The binder covers a patch of a Mytilus BTB domain-containing protein made up of helices, short strands and the loops between them, where hydrophobic side chains lie beside charged ones. The binder is an antibody Fv with a heavy and a light chain.

Target sequence: MCDVTFRVGHDRTLINAHKFMLSSRSAVFHTMFEGSLPEKGEITIPDIDDNTFRDILKYFYSDDITITNNNVKEMLYAADKYMLAAVKRKCETVLKQTAQSEHATKALQTGYQYHLLELQTESLDYIEMNTNACLLSEHAVSLSKDCLELILKSDF

Starting design: VH: EVQLVQSGAEVKKPGESLKISCRGSGYSFILFSIGWVRQMPGKGLEWMGIIYPAFSIIRYSPSFQGQVTISADKSINTAYLQWSSLKASDTAMYYCARIPPIFIIDDDDLYYWGQGTLVTVSS VL: DIQMTQSPSSLSASVGDRVTITCRASQSVLYNLNWYQQKPGKTPKLLIYAANYLQSGVPSRFSGSGSGTDFTLTISSLQPEDFATYYCQQTYSSSSYSFGQGTKVEIK

Numbering runs sequentially along each chain, and binder residues are marked heavy or light. All structures and outcomes here are computed; none is measured. Each variant is compared with the working design, the best so far, and its mutations carry forward only if it takes over that role.

## Variant 1

Is light Leu30Phe + Tyr53Lys expected to bind more strongly than the working design, or more weakly?

Prediction: Far more weakly. Light Leu30 ordinarily rests against target Lys73 and Glu74, while light Tyr53 lies against Arg12 and Pro46 and hydrogen-bonds to the Gly9 backbone. The variant cannot be placed reliably, but losing the ring and adding positive charge near Arg12 may both hurt.

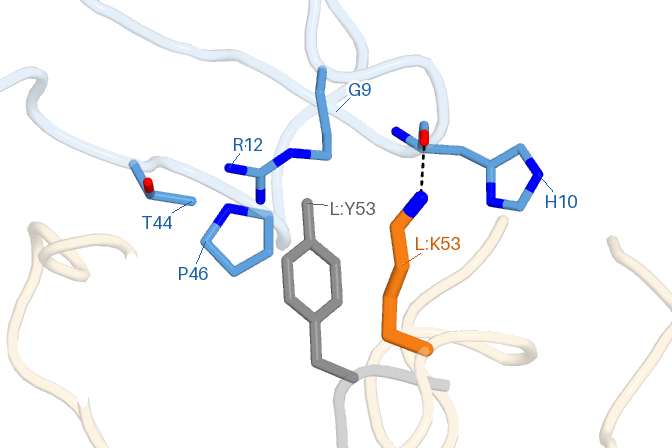
Light Tyr53Lys near target Gly9, Arg12 and Pro46, with the old side chain gray, the new one orange and target residues blue. Dashes in these pictures mark polar contacts in a single prediction; the text goes by what most predictions agree on, which may be fewer bonds.

## Variant 2

True or false: light Tyr31Lys + Ala50Gly changes predicted binding very little.

Prediction: False; it deteriorates sharply. In the working design, light Tyr31 touches target His10 and light Ala50 touches Pro46. The new arrangement is uncertain, though removing a ring and a methyl group plausibly weakens both contacts.

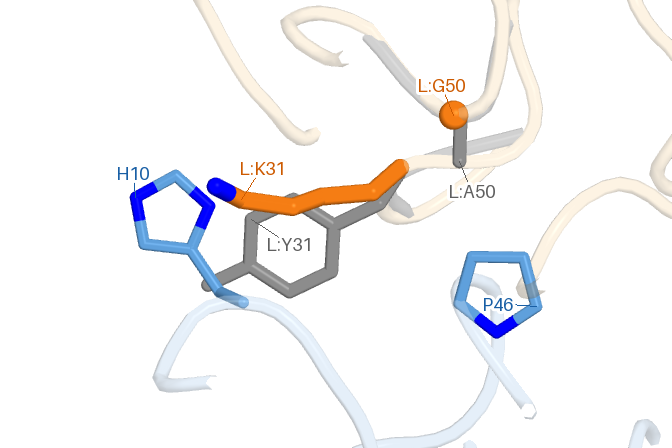
Light Ala50Gly + Tyr31Lys, laid onto the earlier pose, with target His10 and Pro46.

## Variant 3

In what direction, if any, does heavy Phe103Asn + light Tyr31Arg move predicted binding?

Prediction: Downward, with no dependable pose. Heavy Phe103 sits among target Phe29, Met32, Ile43, Ile45 and Tyr82, a hydrophobic pocket that probably suits a small amide poorly. Light Tyr31 also gives up the ring that meets His10, so the blame cannot be divided.

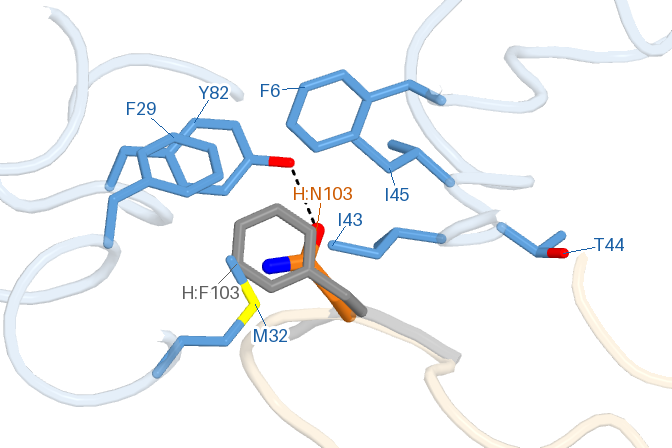
Heavy Phe103Asn among target Phe29, Met32, Ile43, Ile45 and Tyr82.

## Variant 4

Is predicted binding diminished in light Ser28Gln + Thr91Met?

Prediction: Yes, diminished. Light Ser28 makes a backbone hydrogen bond to target Lys73, and light Thr91 only grazes Tyr77. Longer side chains might disturb these loops, but the variant's placement is too doubtful to show a cause.

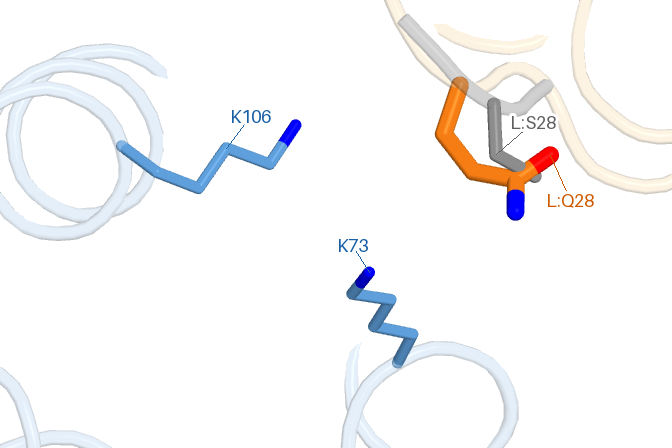
Light Ser28Gln with target Lys73 and Lys106.

## Variant 5

Is light Ser28Phe + Tyr92Phe modelled as a stronger binder or a weaker one?

Prediction: Neither; it is about equivalent. Light Phe28 trades the bond to target Lys73 for contact with Glu74. Light Phe92 loses the Lys73 hydrogen bond but stays against Lys73 and Tyr77, with a backbone bond to Tyr114. New bonds from light Tyr31 to the target's Ile48 and Asp49 backbone may offset the losses. The working design stays.

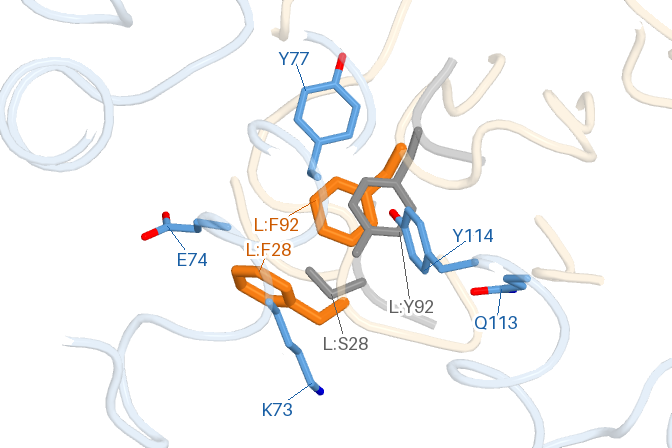
Light Tyr92Phe + Ser28Phe near target Lys73, Glu74, Tyr77 and Tyr114.

## Variant 6

True or false: heavy Phe55Asn + light Thr91Tyr leaves predicted binding much as it is.

Prediction: False; it falls steeply, and the pose is unresolved. Heavy Phe55 covers target Ala27, Val28, Thr31 and Met83, a largely nonpolar surface that asparagine would probably cover less well. A bulky light Tyr91 could add crowding near Tyr77.

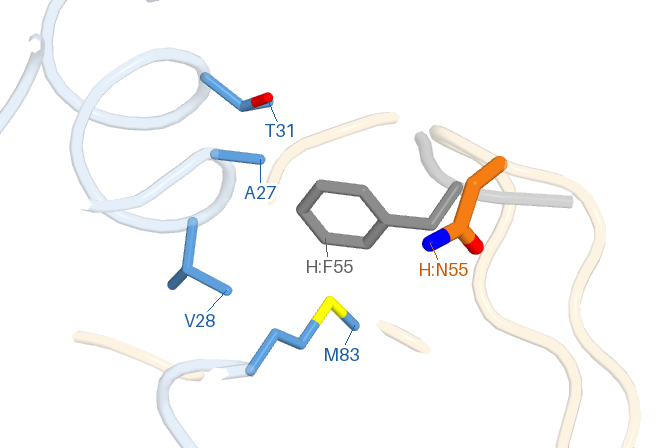
Heavy Phe55Asn, laid onto the earlier pose, with target Ala27, Val28, Thr31 and Met83.

## Variant 7

Which way, if any, does heavy Ile105Val + light Asn52Arg + light Tyr92Phe shift predicted binding?

Prediction: Downward, without a trustworthy placement. Valine shortens heavy Ile105, which leans on target Leu37 and Pro38. Arginine replaces light Asn52, a hydrogen-bond partner of His10, and may be repelled by nearby Arg12. Light Tyr92Phe is tolerated in variant 5, which tentatively points to the other mutations.

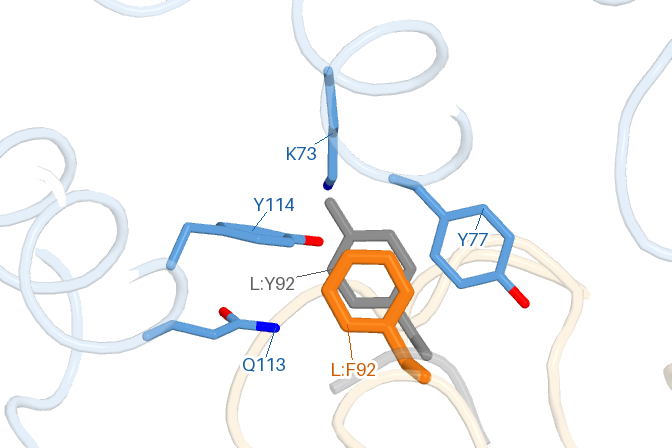
Light Tyr92Phe with target Lys73, Tyr77, Gln113 and Tyr114.

## Variant 8

Does heavy Pro101Val + light Ser94Arg diminish predicted binding?

Prediction: No; it enhances it, and this becomes the working design. Heavy Val101 reaches target Met32, whereas proline has no steady contact, and heavy Phe103 gains Phe33. Light Arg94 exchanges serine's hydrogen bond to Asp80 for contact with Lys81. Fuller hydrophobic packing may explain the gain, but neither mutation is tested alone.

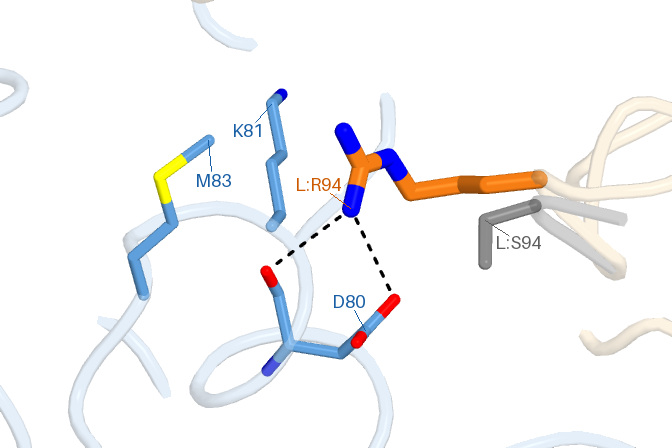
Light Ser94Arg with target Asp80, Lys81 and Met83.

## Variant 9

Should light Thr91Lys + Arg94Glu be expected to strengthen binding or weaken it?

Prediction: Weaken it greatly, with no reliable pose. Light Arg94 lies against target Lys81, but Asp80 is close and could repel a glutamate. Light Thr91, at the edge of Tyr77, again gains a larger side chain, so lack of room is another possibility.

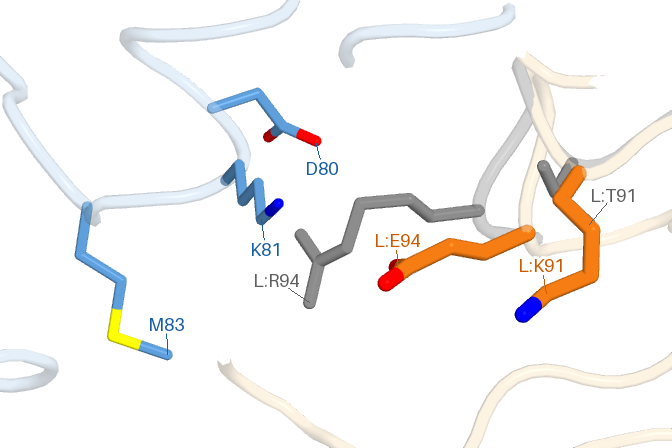
Light Arg94Glu + Thr91Lys with target Asp80, Lys81 and Met83.

## Variant 10

True or false: heavy Val101Lys + light Asn52Asp hardly alters predicted binding.

Prediction: False; it becomes far weaker. Light Asp52 forms a salt bridge with target Arg12 but loses asparagine's hold on His10. Heavy Lys101 loses the Met32 contact, and its charge may be unwelcome beside the hydrophobic pocket. A new salt bridge does not ensure a better design.

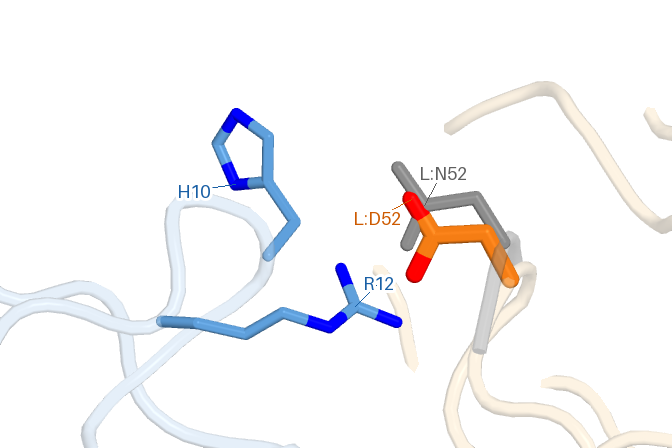
Light Asn52Asp with target His10 and Arg12.

## Variant 11

Where, if anywhere, does light Tyr53Met + Tyr92Trp take predicted binding?

Prediction: Far downward, and the placement is uncertain. Methionine removes the ring that light Tyr53 spreads over target Arg12, Thr44 and Pro46, along with its bond to Gly9. Tryptophan may be too large for light Tyr92's place among Lys73, Tyr77 and Tyr114.

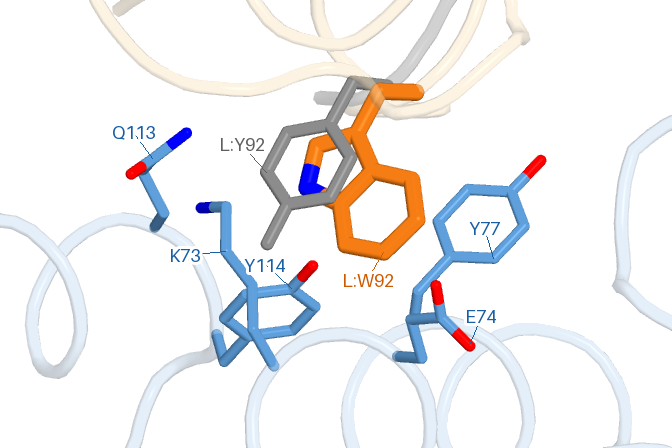
Light Tyr92Trp, laid onto the earlier pose, with target Lys73, Tyr77 and Tyr114.

## Variant 12

Is predicted binding reduced in heavy Ser28Asn + Ile102Phe?

Prediction: No; it improves, and both mutations carry forward. Heavy Asn28 hydrogen-bonds to the target's Gly35 backbone, where serine has no lasting contact. Heavy Phe102 keeps isoleucine's contacts with Val28 and Met32 and its backbone bond to Lys81, adding another to Tyr82. The ring may fit this surface better, although heavy Val101 leaves Met32 and heavy Phe103 leaves Phe33.

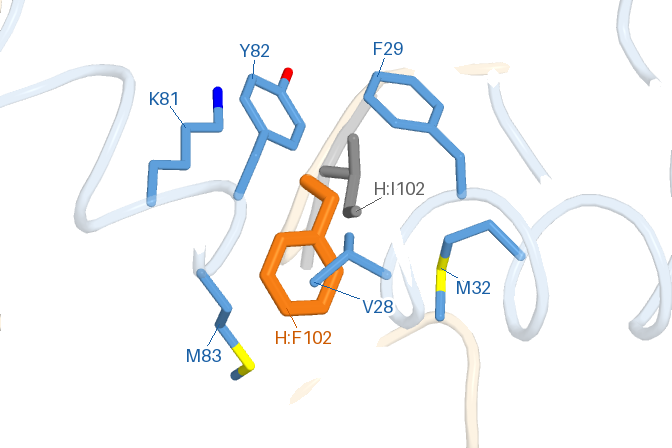
Heavy Ile102Phe near target Val28, Met32, Lys81 and Tyr82.

## Variant 13

Is light Asn52Ser + Tyr53Trp + Ser93Asp modelled as the stronger or the weaker binder?

Prediction: The stronger, making it the working design. Light Trp53 gives up the bond to target Gly9 but keeps Arg12, Thr44 and Pro46 and reaches Arg7. Light Ser52 largely withdraws from His10 and Arg12, while light Asp93 meets Gln113 more fully than serine does. A broad ring suits arginine and proline surfaces, though the credit belongs to the set.

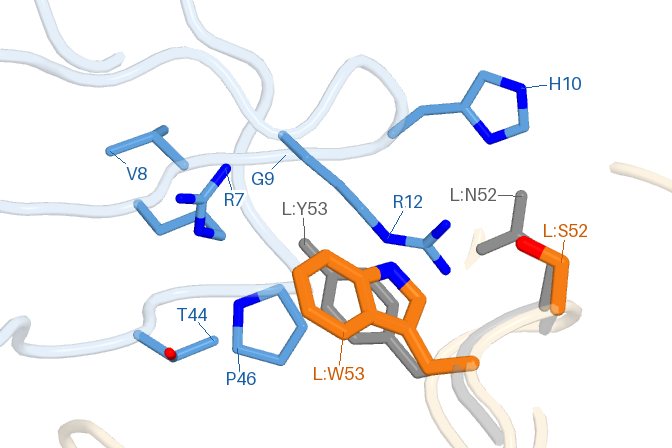
Light Tyr53Trp + Asn52Ser near target Arg7, His10, Arg12, Thr44 and Pro46.

## Variant 14

True or false: heavy Phe55Gly + light Ser28Trp makes little difference to predicted binding.

Prediction: False; it deteriorates. Heavy Gly55 abandons target Ala27, Val28, Thr31 and Met83. Light Trp28 lies against Lys73 and Glu74, but hydrogen bonds to Lys73 from light positions 28 and 92 disappear. A salt bridge from heavy Arg59 to Asp80 apparently cannot make up for these losses.

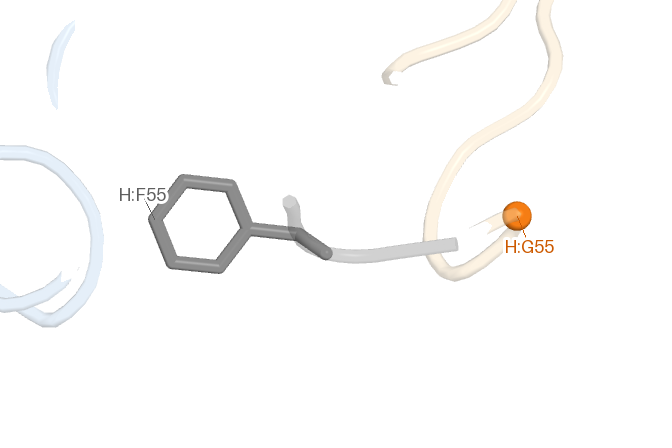
Heavy Phe55Gly, with the old binder laid onto the new pose and no target residue near enough to draw.

## Variant 15

In what direction, if any, does heavy Asn28Gln + Arg59Thr push predicted binding?

Prediction: None to speak of, so the working design stays. Heavy Asn28 now only brushes target Gly35 and Ser36, while glutamine bonds to the Ser36 backbone. Neither residue at heavy 59 holds a steady contact. Lost contacts with Met83 and Lys81 elsewhere may cancel any gain.

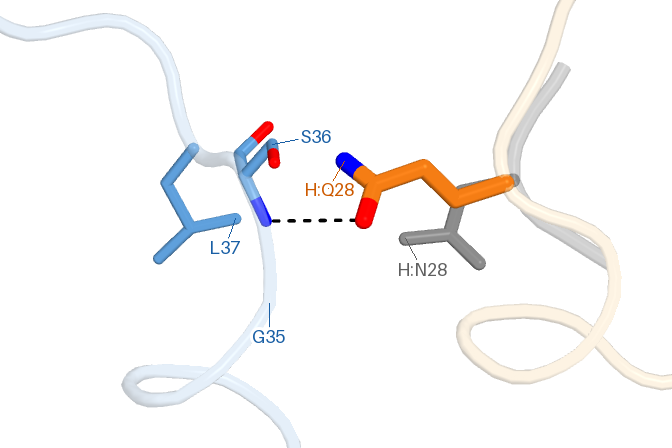
Heavy Asn28Gln with target Gly35, Ser36 and Leu37.

## Variant 16

Is predicted binding lowered by heavy Phe102Thr + light Ser52Phe?

Prediction: Yes, lowered. Heavy Thr102 still touches target Val28 and Met32, but loses Met83 and the backbone bond to Tyr82. Light Phe52 settles against His10, which serine only skims. The smaller side chain at heavy 102 probably fills its site less well, though light Phe52 could also contribute.

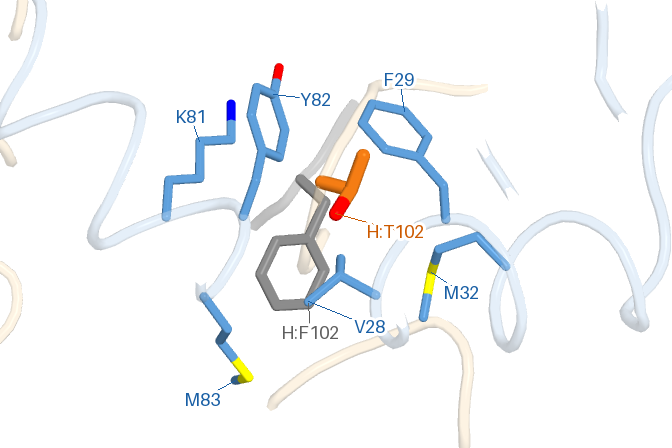
Heavy Phe102Thr near target Val28, Met32, Lys81, Tyr82 and Met83.

## What the target wants

The best design is variant 13, which has a confidently modelled interface and is predicted to bind far better than the start. It carries heavy Ser28Asn + Pro101Val + Ile102Phe and light Asn52Ser + Tyr53Trp + Ser93Asp + Ser94Arg.

Final design: VH: EVQLVQSGAEVKKPGESLKISCRGSGYNFILFSIGWVRQMPGKGLEWMGIIYPAFSIIRYSPSFQGQVTISADKSINTAYLQWSSLKASDTAMYYCARIPVFFIIDDDDLYYWGQGTLVTVSS VL: DIQMTQSPSSLSASVGDRVTITCRASQSVLYNLNWYQQKPGKTPKLLIYAASWLQSGVPSRFSGSGSGTDFTLTISSLQPEDFATYYCQQTYDRSSYSFGQGTKVEIK

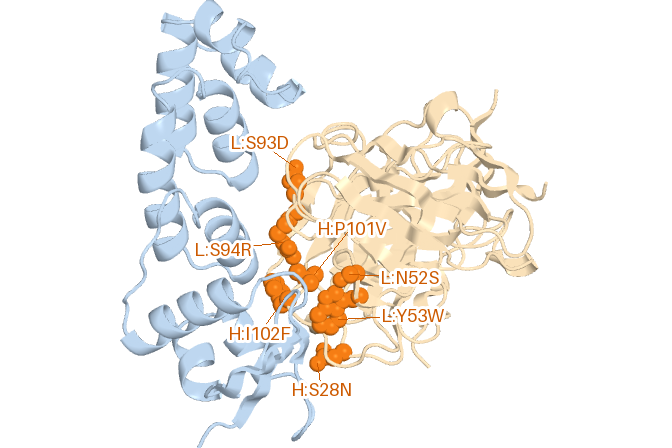
The final complex, with the target pale blue, the binder pale orange and side chains that differ from the start as orange spheres.

The predictions favor aromatic heavy-chain residues on the hydrophobic patch: Phe55 over target Ala27, Val28 and Met83, Phe102 between Val28 and Lys81, and Phe103 among Phe29, Met32, Ile43 and Ile45. Alongside them, heavy Ile104 pairs backbones with target Thr44, and heavy Ile105 covers Leu37 and Pro38.

On the light chain, they favor a broad ring at 53 against target Arg12 and Pro46, Tyr31 against His10, and tyrosine or perhaps phenylalanine at 92 beside Tyr77. The best design also has a small residue at light 52, aspartate at 93 and arginine at 94.

They disfavor small or polar replacements for the heavy-chain rings, larger residues at light 91, lysine at heavy 101, positive charge at light 31 or 53, and glutamate at light 94. Because every variant combines mutations, each single-position preference remains an inference.